Interviewer: The surface this antibody Fv covers spans two helical stretches, nearby loops and part of a strand. It belongs to a general stress protein from the Parcubacteria group.

The target is: MSLFKKTTHLSEILEKSENNTVTIFKYSDDCNTSSKLADDIENKIRERKINPVIYMVTVQTEPVLSKKIEEWFQIKHETPQIIQIQNGKVIYTAHHKEIYVEKFLI

The starting design is: VH: EVQLVESGGGLVQPGGSLRLSCAASGFTTSGYGTHWVRQAPGKGLEWVASIFLYTGSTYYADSVKGRFTISADTSKNTAYLQMNSLRAEDTAVYYCARPGGPYSPYSFAYWGQGTLVTVSS VL: DIQMTQSPSSLSASVGDRVTITCRASQSNIYFLAWYQQKPGKAPKLLIYSVDSLQSGVPSRFSGSRSGTDFTLTISSLQPEDFATYYCQQIDPFSPITFGQGTKVEIK

The two are predicted to dock like this:
């Protein structure tokens, strides 16, 4: 079972954030850094035995959702990118080498 | 210090055209979306159009689709609403609006004072 | 499309009264509901964003809440400057922005 959720609806992500800290993980199939970050996240989840809510948004397969996230939050699109929200509000964001898994997986 | 200023309103006959401008100043980024909201005399608020600068995407209310065009010149921090084939029901005060930041998307913290468009024979 | 049914359309109240205005959404998946105050001849002013978050500079007598598809603006103790028309606003990420029809709050 994948540790990452998938959706085509930003409204689902926002609804989930009402009762959870929700992480949006923008991913690219063509990006080695995205793949490595996905592995690091999964390893940390299993190692720490935590159950975070993470939505993976793959830019090749969910381009409309990826575009809508950029428009909605007004955060320039990057991959890999982390956008973390609570109650529909951004509490953390980072992209590329600025991403530290320790900062958003608690 | 943050301001939005609309201009270009006036009296026009049905079938005519007007171009509205929304000049922005004091914003720390030009990447936020800009929205037009109108209010007919004695009526409520109606969203008209939106433009998002990072994507260039534009969106329109069904009542104006095909007649109005929203655009922006990021070098001038100005958005425009080109209104063609105007009708009497387009008579309204037109406001431009922007959200306050990434934490309150589509909640319009900033509004201009509005520009009146009157479409009358 | 998401419809917002705002009620009442008008009300009369005295200074010091508790005032409650309701917007009912036609769908249950609403996240960003805002409340605006508008005085005659002026642009709307944002009061509440994200259902219950108070905009900077807005008095604490204003509050927002939600129960299911019903969203409520409450003014705990009405002041003379609160005499205005109030609008709710929602946006779904894939739907048009919609406003409620407005509630006019009059003194007495």

Numbering runs sequentially along each chain. What touches what?

Designer: The heavy chain meets target Glu71 and Gln74, the light chain covers target His9 to Glu18, and both touch target Trp72. All structures and binding effects here are computed, not measured.

Interviewer: What happens with glycine in place of heavy-chain Pro105 and methionine in place of light-chain Ile91?

Designer: That mutant is predicted to bind better and becomes the working design. Methionine lies against target Trp72 as isoleucine did, while glycine gives up most of proline's contact there. Added flexibility may let the loops settle, but the contacts offer no clear explanation.

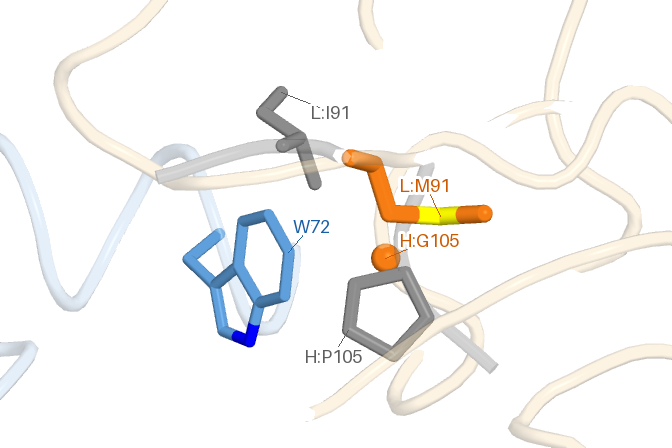
Heavy-chain Pro105 to glycine and light-chain Ile91 to methionine beside target Trp72, with old side chains gray, new ones orange and target residues blue. Each close-up shows one of several predicted models, with close polar atoms joined by dashes; the text goes by what most predictions agree on, which may be fewer bonds.

Interviewer: And leucine in place of heavy-chain Phe52, with isoleucine in place of light-chain Asp52?

Designer: Predicted affinity is far lower, and no reliable bound arrangement emerges. The phenylalanine rested on target Glu71, and the aspartate formed a salt bridge with target Lys89, which isoleucine cannot do. Either loss could matter.

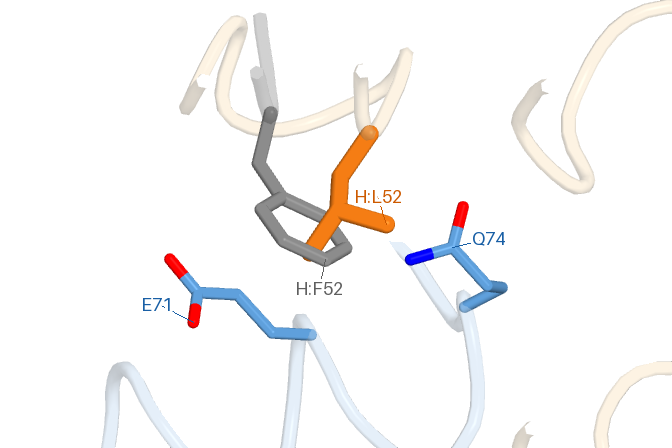
Leucine replacing heavy-chain Phe52, near target Glu71 and Gln74.

Interviewer: What about phenylalanine in place of both heavy-chain Tyr59 and Tyr103?

Designer: This is expected to hurt badly, leaving the binder's placement uncertain. Heavy-chain Tyr59 hydrogen-bonded to target Glu71, presumably through the hydroxyl now removed. Heavy-chain Tyr103 touched target Ile75 and Val90 and made a backbone bond with target Phe73. Phenylalanine could in principle keep those, so I suspect the first substitution.

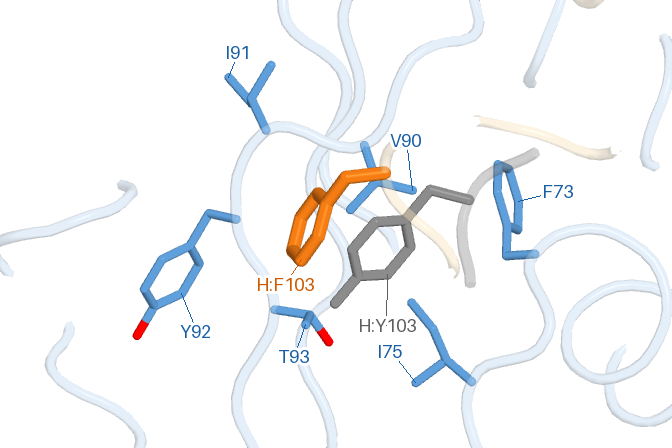
Phenylalanine replacing heavy-chain Tyr103, near target Phe73, Ile75 and Val90.

Interviewer: Asparagine in place of heavy-chain Tyr106, and arginine in place of light-chain Asp92?

Designer: The pair is predicted to be harmless, with no real gain, so it is not kept. Asparagine trades ring packing on target Trp72 for hydrogen bonds to target Gln74 and the backbone of target Glu71 and Trp72, perhaps an even exchange. Arginine, like aspartate, only grazes that tryptophan.

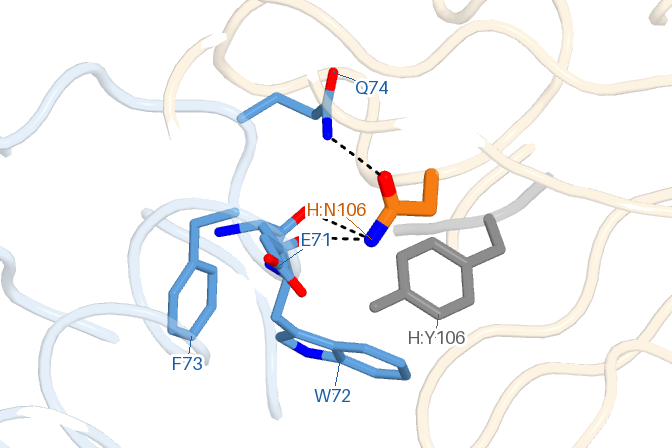
Asparagine replacing heavy-chain Tyr106, near target Glu71, Trp72 and Gln74.

Interviewer: How about asparagine in place of heavy-chain Tyr32, with phenylalanine in place of light-chain Pro93?

Designer: It is far inferior by the score, with no dependable model of the complex. The tyrosine leaned on target Gln74. The proline nestled against target Leu10, Leu14 and Trp72, its backbone bonded to target Lys68. A bulky ring may not fit there.

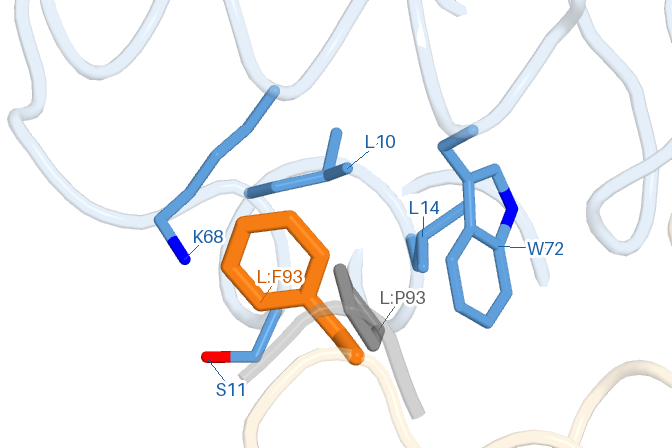
Phenylalanine replacing light-chain Pro93, near target Leu10, Leu14, Lys68 and Trp72.

Interviewer: Leucine in place of heavy-chain Phe52 again, now with phenylalanine in place of heavy-chain Gly101?

Designer: The mutant is predicted to bind much worse and cannot be placed with confidence. Glycine's backbone bonded to target Gln74, and a large side chain could distort that loop. Both mutants with this leucine fare badly, hinting that it poorly replaces the ring on target Glu71, though neither isolates it.

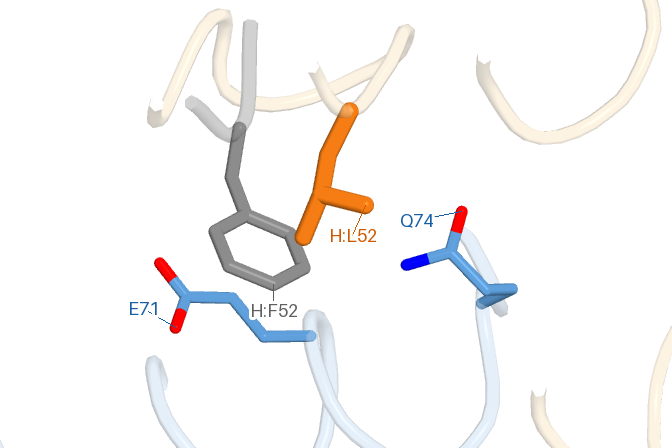
Leucine replacing heavy-chain Phe52, beside target Glu71 and Gln74.

Interviewer: What of phenylalanine in place of light-chain Tyr31, and glutamate in place of light-chain Phe94?

Designer: Predicted affinity is much higher, and both enter the working design. The new phenylalanine keeps target Glu15 and Glu18 and adds Leu14. The old one at light-chain 94 merely touched target His9, Leu10 and Lys68, whereas glutamate hydrogen-bonds to target Ser11 and the backbone of Leu10 and Ser11. Backbone amides are exposed where a helix begins, which plausibly suits a carboxylate, though the two substitutions share the credit.

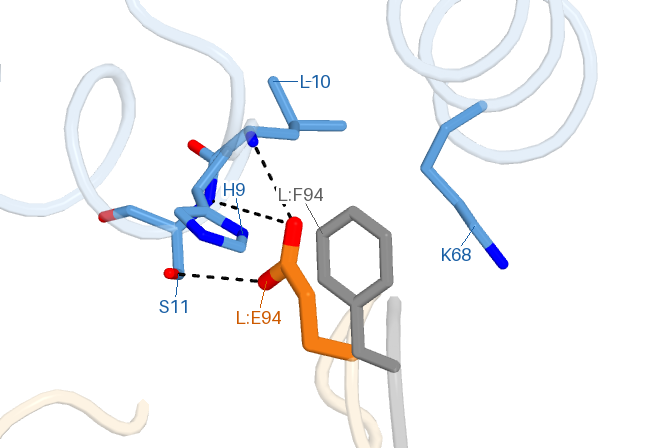
Glutamate replacing light-chain Phe94, near target His9, Leu10, Ser11 and Lys68.

Interviewer: And arginine in place of both heavy-chain Phe52 and Tyr103?

Designer: That is predicted to be harmful. The first arginine gains a salt bridge to target Glu71. The second still touches target Val90 but loses Ile75 and the backbone bond to Phe73. The new charge pair apparently cannot compensate.

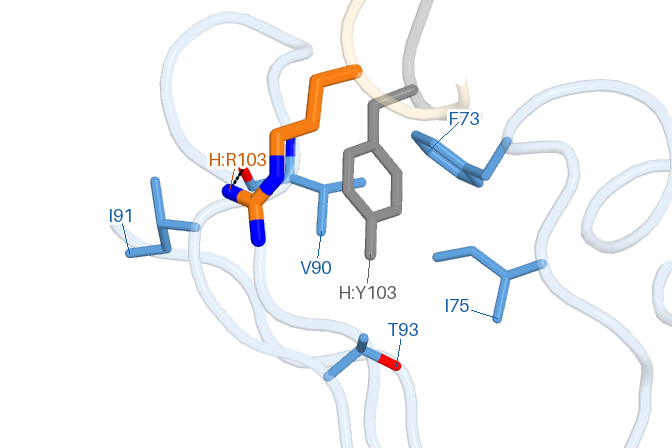
Arginine replacing heavy-chain Tyr103, near target Phe73, Ile75 and Val90.

Interviewer: Lysine in place of heavy-chain Tyr32, with leucine in place of light-chain Phe31?

Designer: Predicted affinity is about the same, and the working design stays. Lysine hardly reaches target Gln74, and leucine lets go of target Leu14, Glu15 and Glu18. Those ring contacts may therefore contribute little.

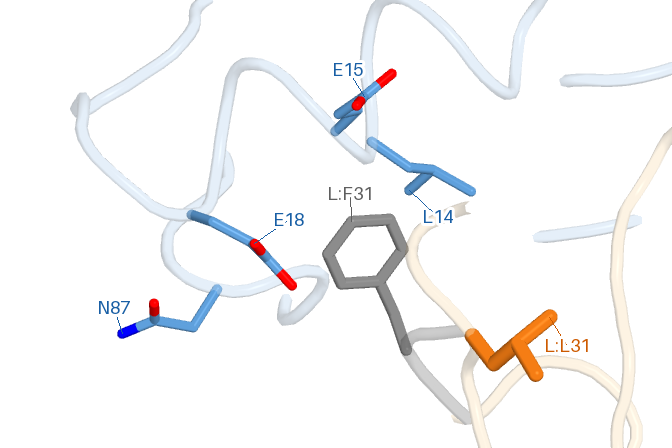
Leucine replacing light-chain Phe31, near target Leu14, Glu15 and Glu18.

Interviewer: What about leucine in place of heavy-chain Gly31, and serine in place of light-chain Asp92?

Designer: This mutant is superior by the score and becomes the working design. Glycine made no lasting contact, but leucine reaches target Lys76, probably along its hydrocarbon stem. Serine, like aspartate, only brushes target Trp72, while light-chain Phe31 leaves target Glu18 for Ser11 and Trp72. Either substitution could be responsible.

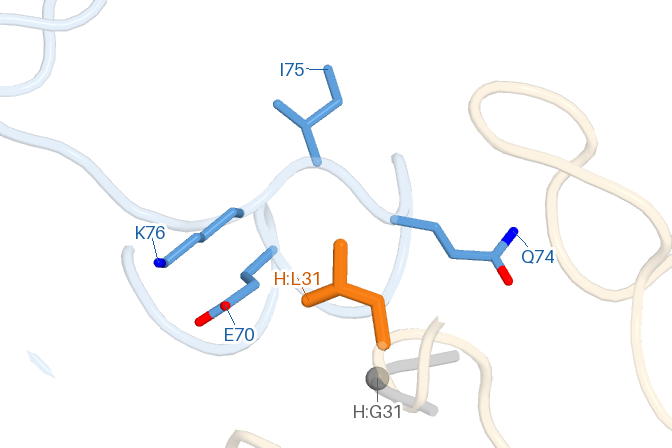
Leucine replacing heavy-chain Gly31, near target Glu70, Gln74 and Lys76.

Interviewer: Histidine in place of heavy-chain Tyr59, with valine in place of heavy-chain Tyr103?

Designer: The prediction is for far worse binding. Histidine keeps the hydrogen bond to target Glu71 but loses the packing there and a bond to target Lys68. Valine drops target Ile75, Val90 and the backbone bond to Phe73. Both may be too short.

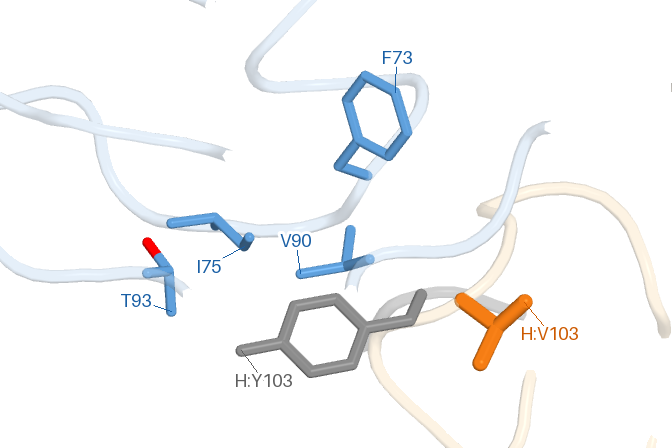
Valine replacing heavy-chain Tyr103, near target Phe73, Ile75 and Val90.

Interviewer: And asparagine in place of heavy-chain Gly33, with leucine in place of light-chain Met91?

Designer: They are expected to hurt. Asparagine adds a hydrogen bond to target Gln74, and leucine retains methionine's contact with target Trp72. Yet heavy-chain Tyr59 loses its bond to target Lys68, and light-chain Glu94 slips off target His9, suggesting a shifted fit.

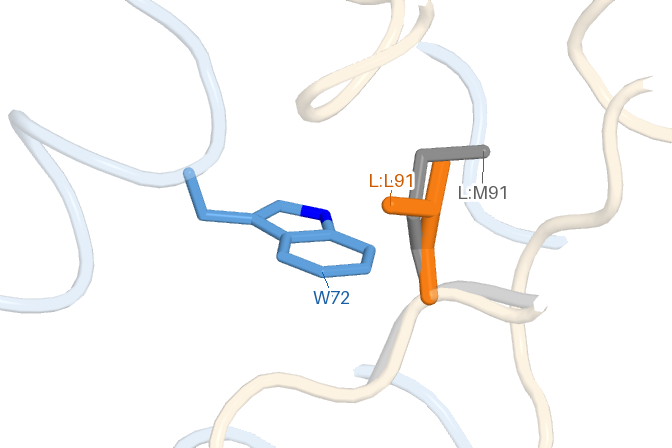
Leucine replacing light-chain Met91, beside target Trp72.

Interviewer: How about glutamate in place of heavy-chain Tyr106, and alanine in place of light-chain Pro93?

Designer: Together they are predicted to be very harmful. Both lose target Trp72, and alanine also loses target Leu14, though its backbone bond to Lys68 survives. Glutamate sits near target Glu71, where like charges may repel.

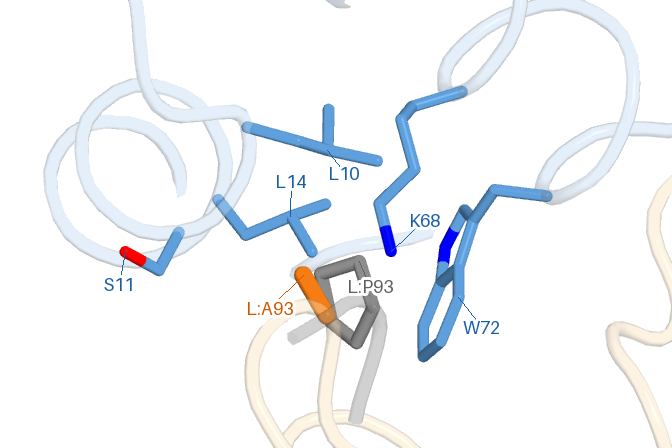
Alanine replacing light-chain Pro93, near target Leu10, Leu14, Lys68 and Trp72.

Interviewer: Arginine in place of heavy-chain Gly105, with valine in place of light-chain Ile30?

Designer: Predicted affinity falls sharply. Neither light-chain residue holds the target steadily. Arginine bonds to the backbone of target Phe73, but glycine's backbone bond to target Gln74 goes, as does the one between heavy-chain Tyr103 and Phe73. Heavy-chain Pro99 and Pro102 also leave Gln74, so arginine probably crowds the loop.

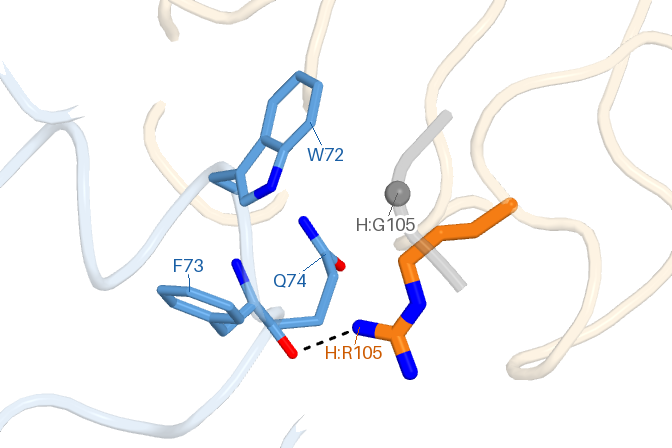
Arginine replacing heavy-chain Gly105, near target Trp72, Phe73 and Gln74.

Interviewer: What of leucine in place of heavy-chain Tyr103, and lysine in place of heavy-chain Tyr106?

Designer: By the score, it is greatly inferior. Lysine still lies on target Trp72 and adds a bond to its backbone, but leucine keeps none of tyrosine's hold on target Phe73, Ile75 and Val90. That loss seems the likelier cause.

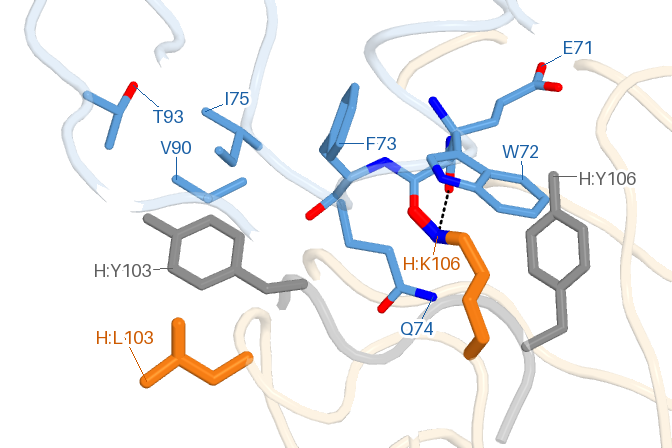
Leucine replacing heavy-chain Tyr103 and lysine replacing heavy-chain Tyr106, near target Trp72, Phe73, Ile75 and Val90.

Interviewer: Which design comes out best?

Designer: The one with heavy-chain Leu31 and Gly105 and light-chain Phe31, Met91, Ser92 and Glu94. It is predicted to bind far better than the start, with moderate confidence in the modelled interface.

Its sequence is: VH: EVQLVESGGGLVQPGGSLRLSCAASGFTTSLYGTHWVRQAPGKGLEWVASIFLYTGSTYYADSVKGRFTISADTSKNTAYLQMNSLRAEDTAVYYCARPGGPYSGYSFAYWGQGTLVTVSS VL: DIQMTQSPSSLSASVGDRVTITCRASQSNIFFLAWYQQKPGKAPKLLIYSVDSLQSGVPSRFSGSRSGTDFTLTISSLQPEDFATYYCQQMSPESPITFGQGTKVEIK

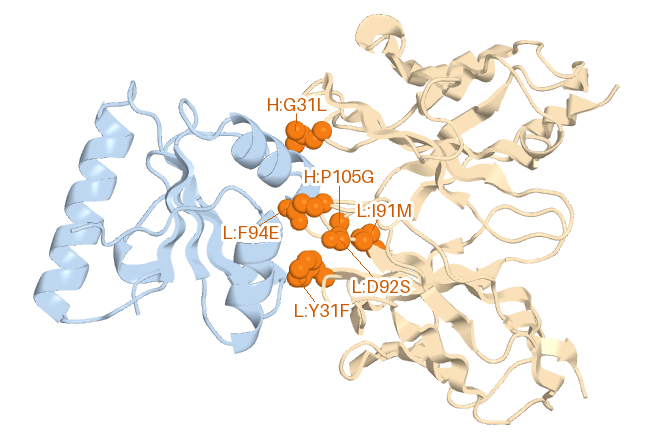
The final complex, with the target pale blue, the binder pale orange and side chains that differ from the start as orange spheres.

Interviewer: So what does this target want?

Designer: The predictions favor surrounding target Trp72 with nonpolar groups, including light-chain Met91 and Pro93. They favor heavy-chain Phe52 against target Glu71, with hydrogen bonds from heavy-chain Thr55, Ser57 and Tyr59. Heavy-chain Tyr103 suits target Phe73, Ile75 and Val90, and tiny heavy-chain Gly105 suits Gln74. At the edges, they favor light-chain Glu94 at the helix start around target Ser11, heavy-chain Leu31 on target Lys76, and light-chain Asp52 opposite target Lys89.

They disfavor replacing heavy-chain Phe52, Tyr59 or Tyr103 or light-chain Pro93, and adding bulk at heavy-chain 101 or 105. Charge at heavy-chain 106 also fares poorly, although neutral asparagine seems tolerated. Since substitutions come in pairs, each preference remains an inference.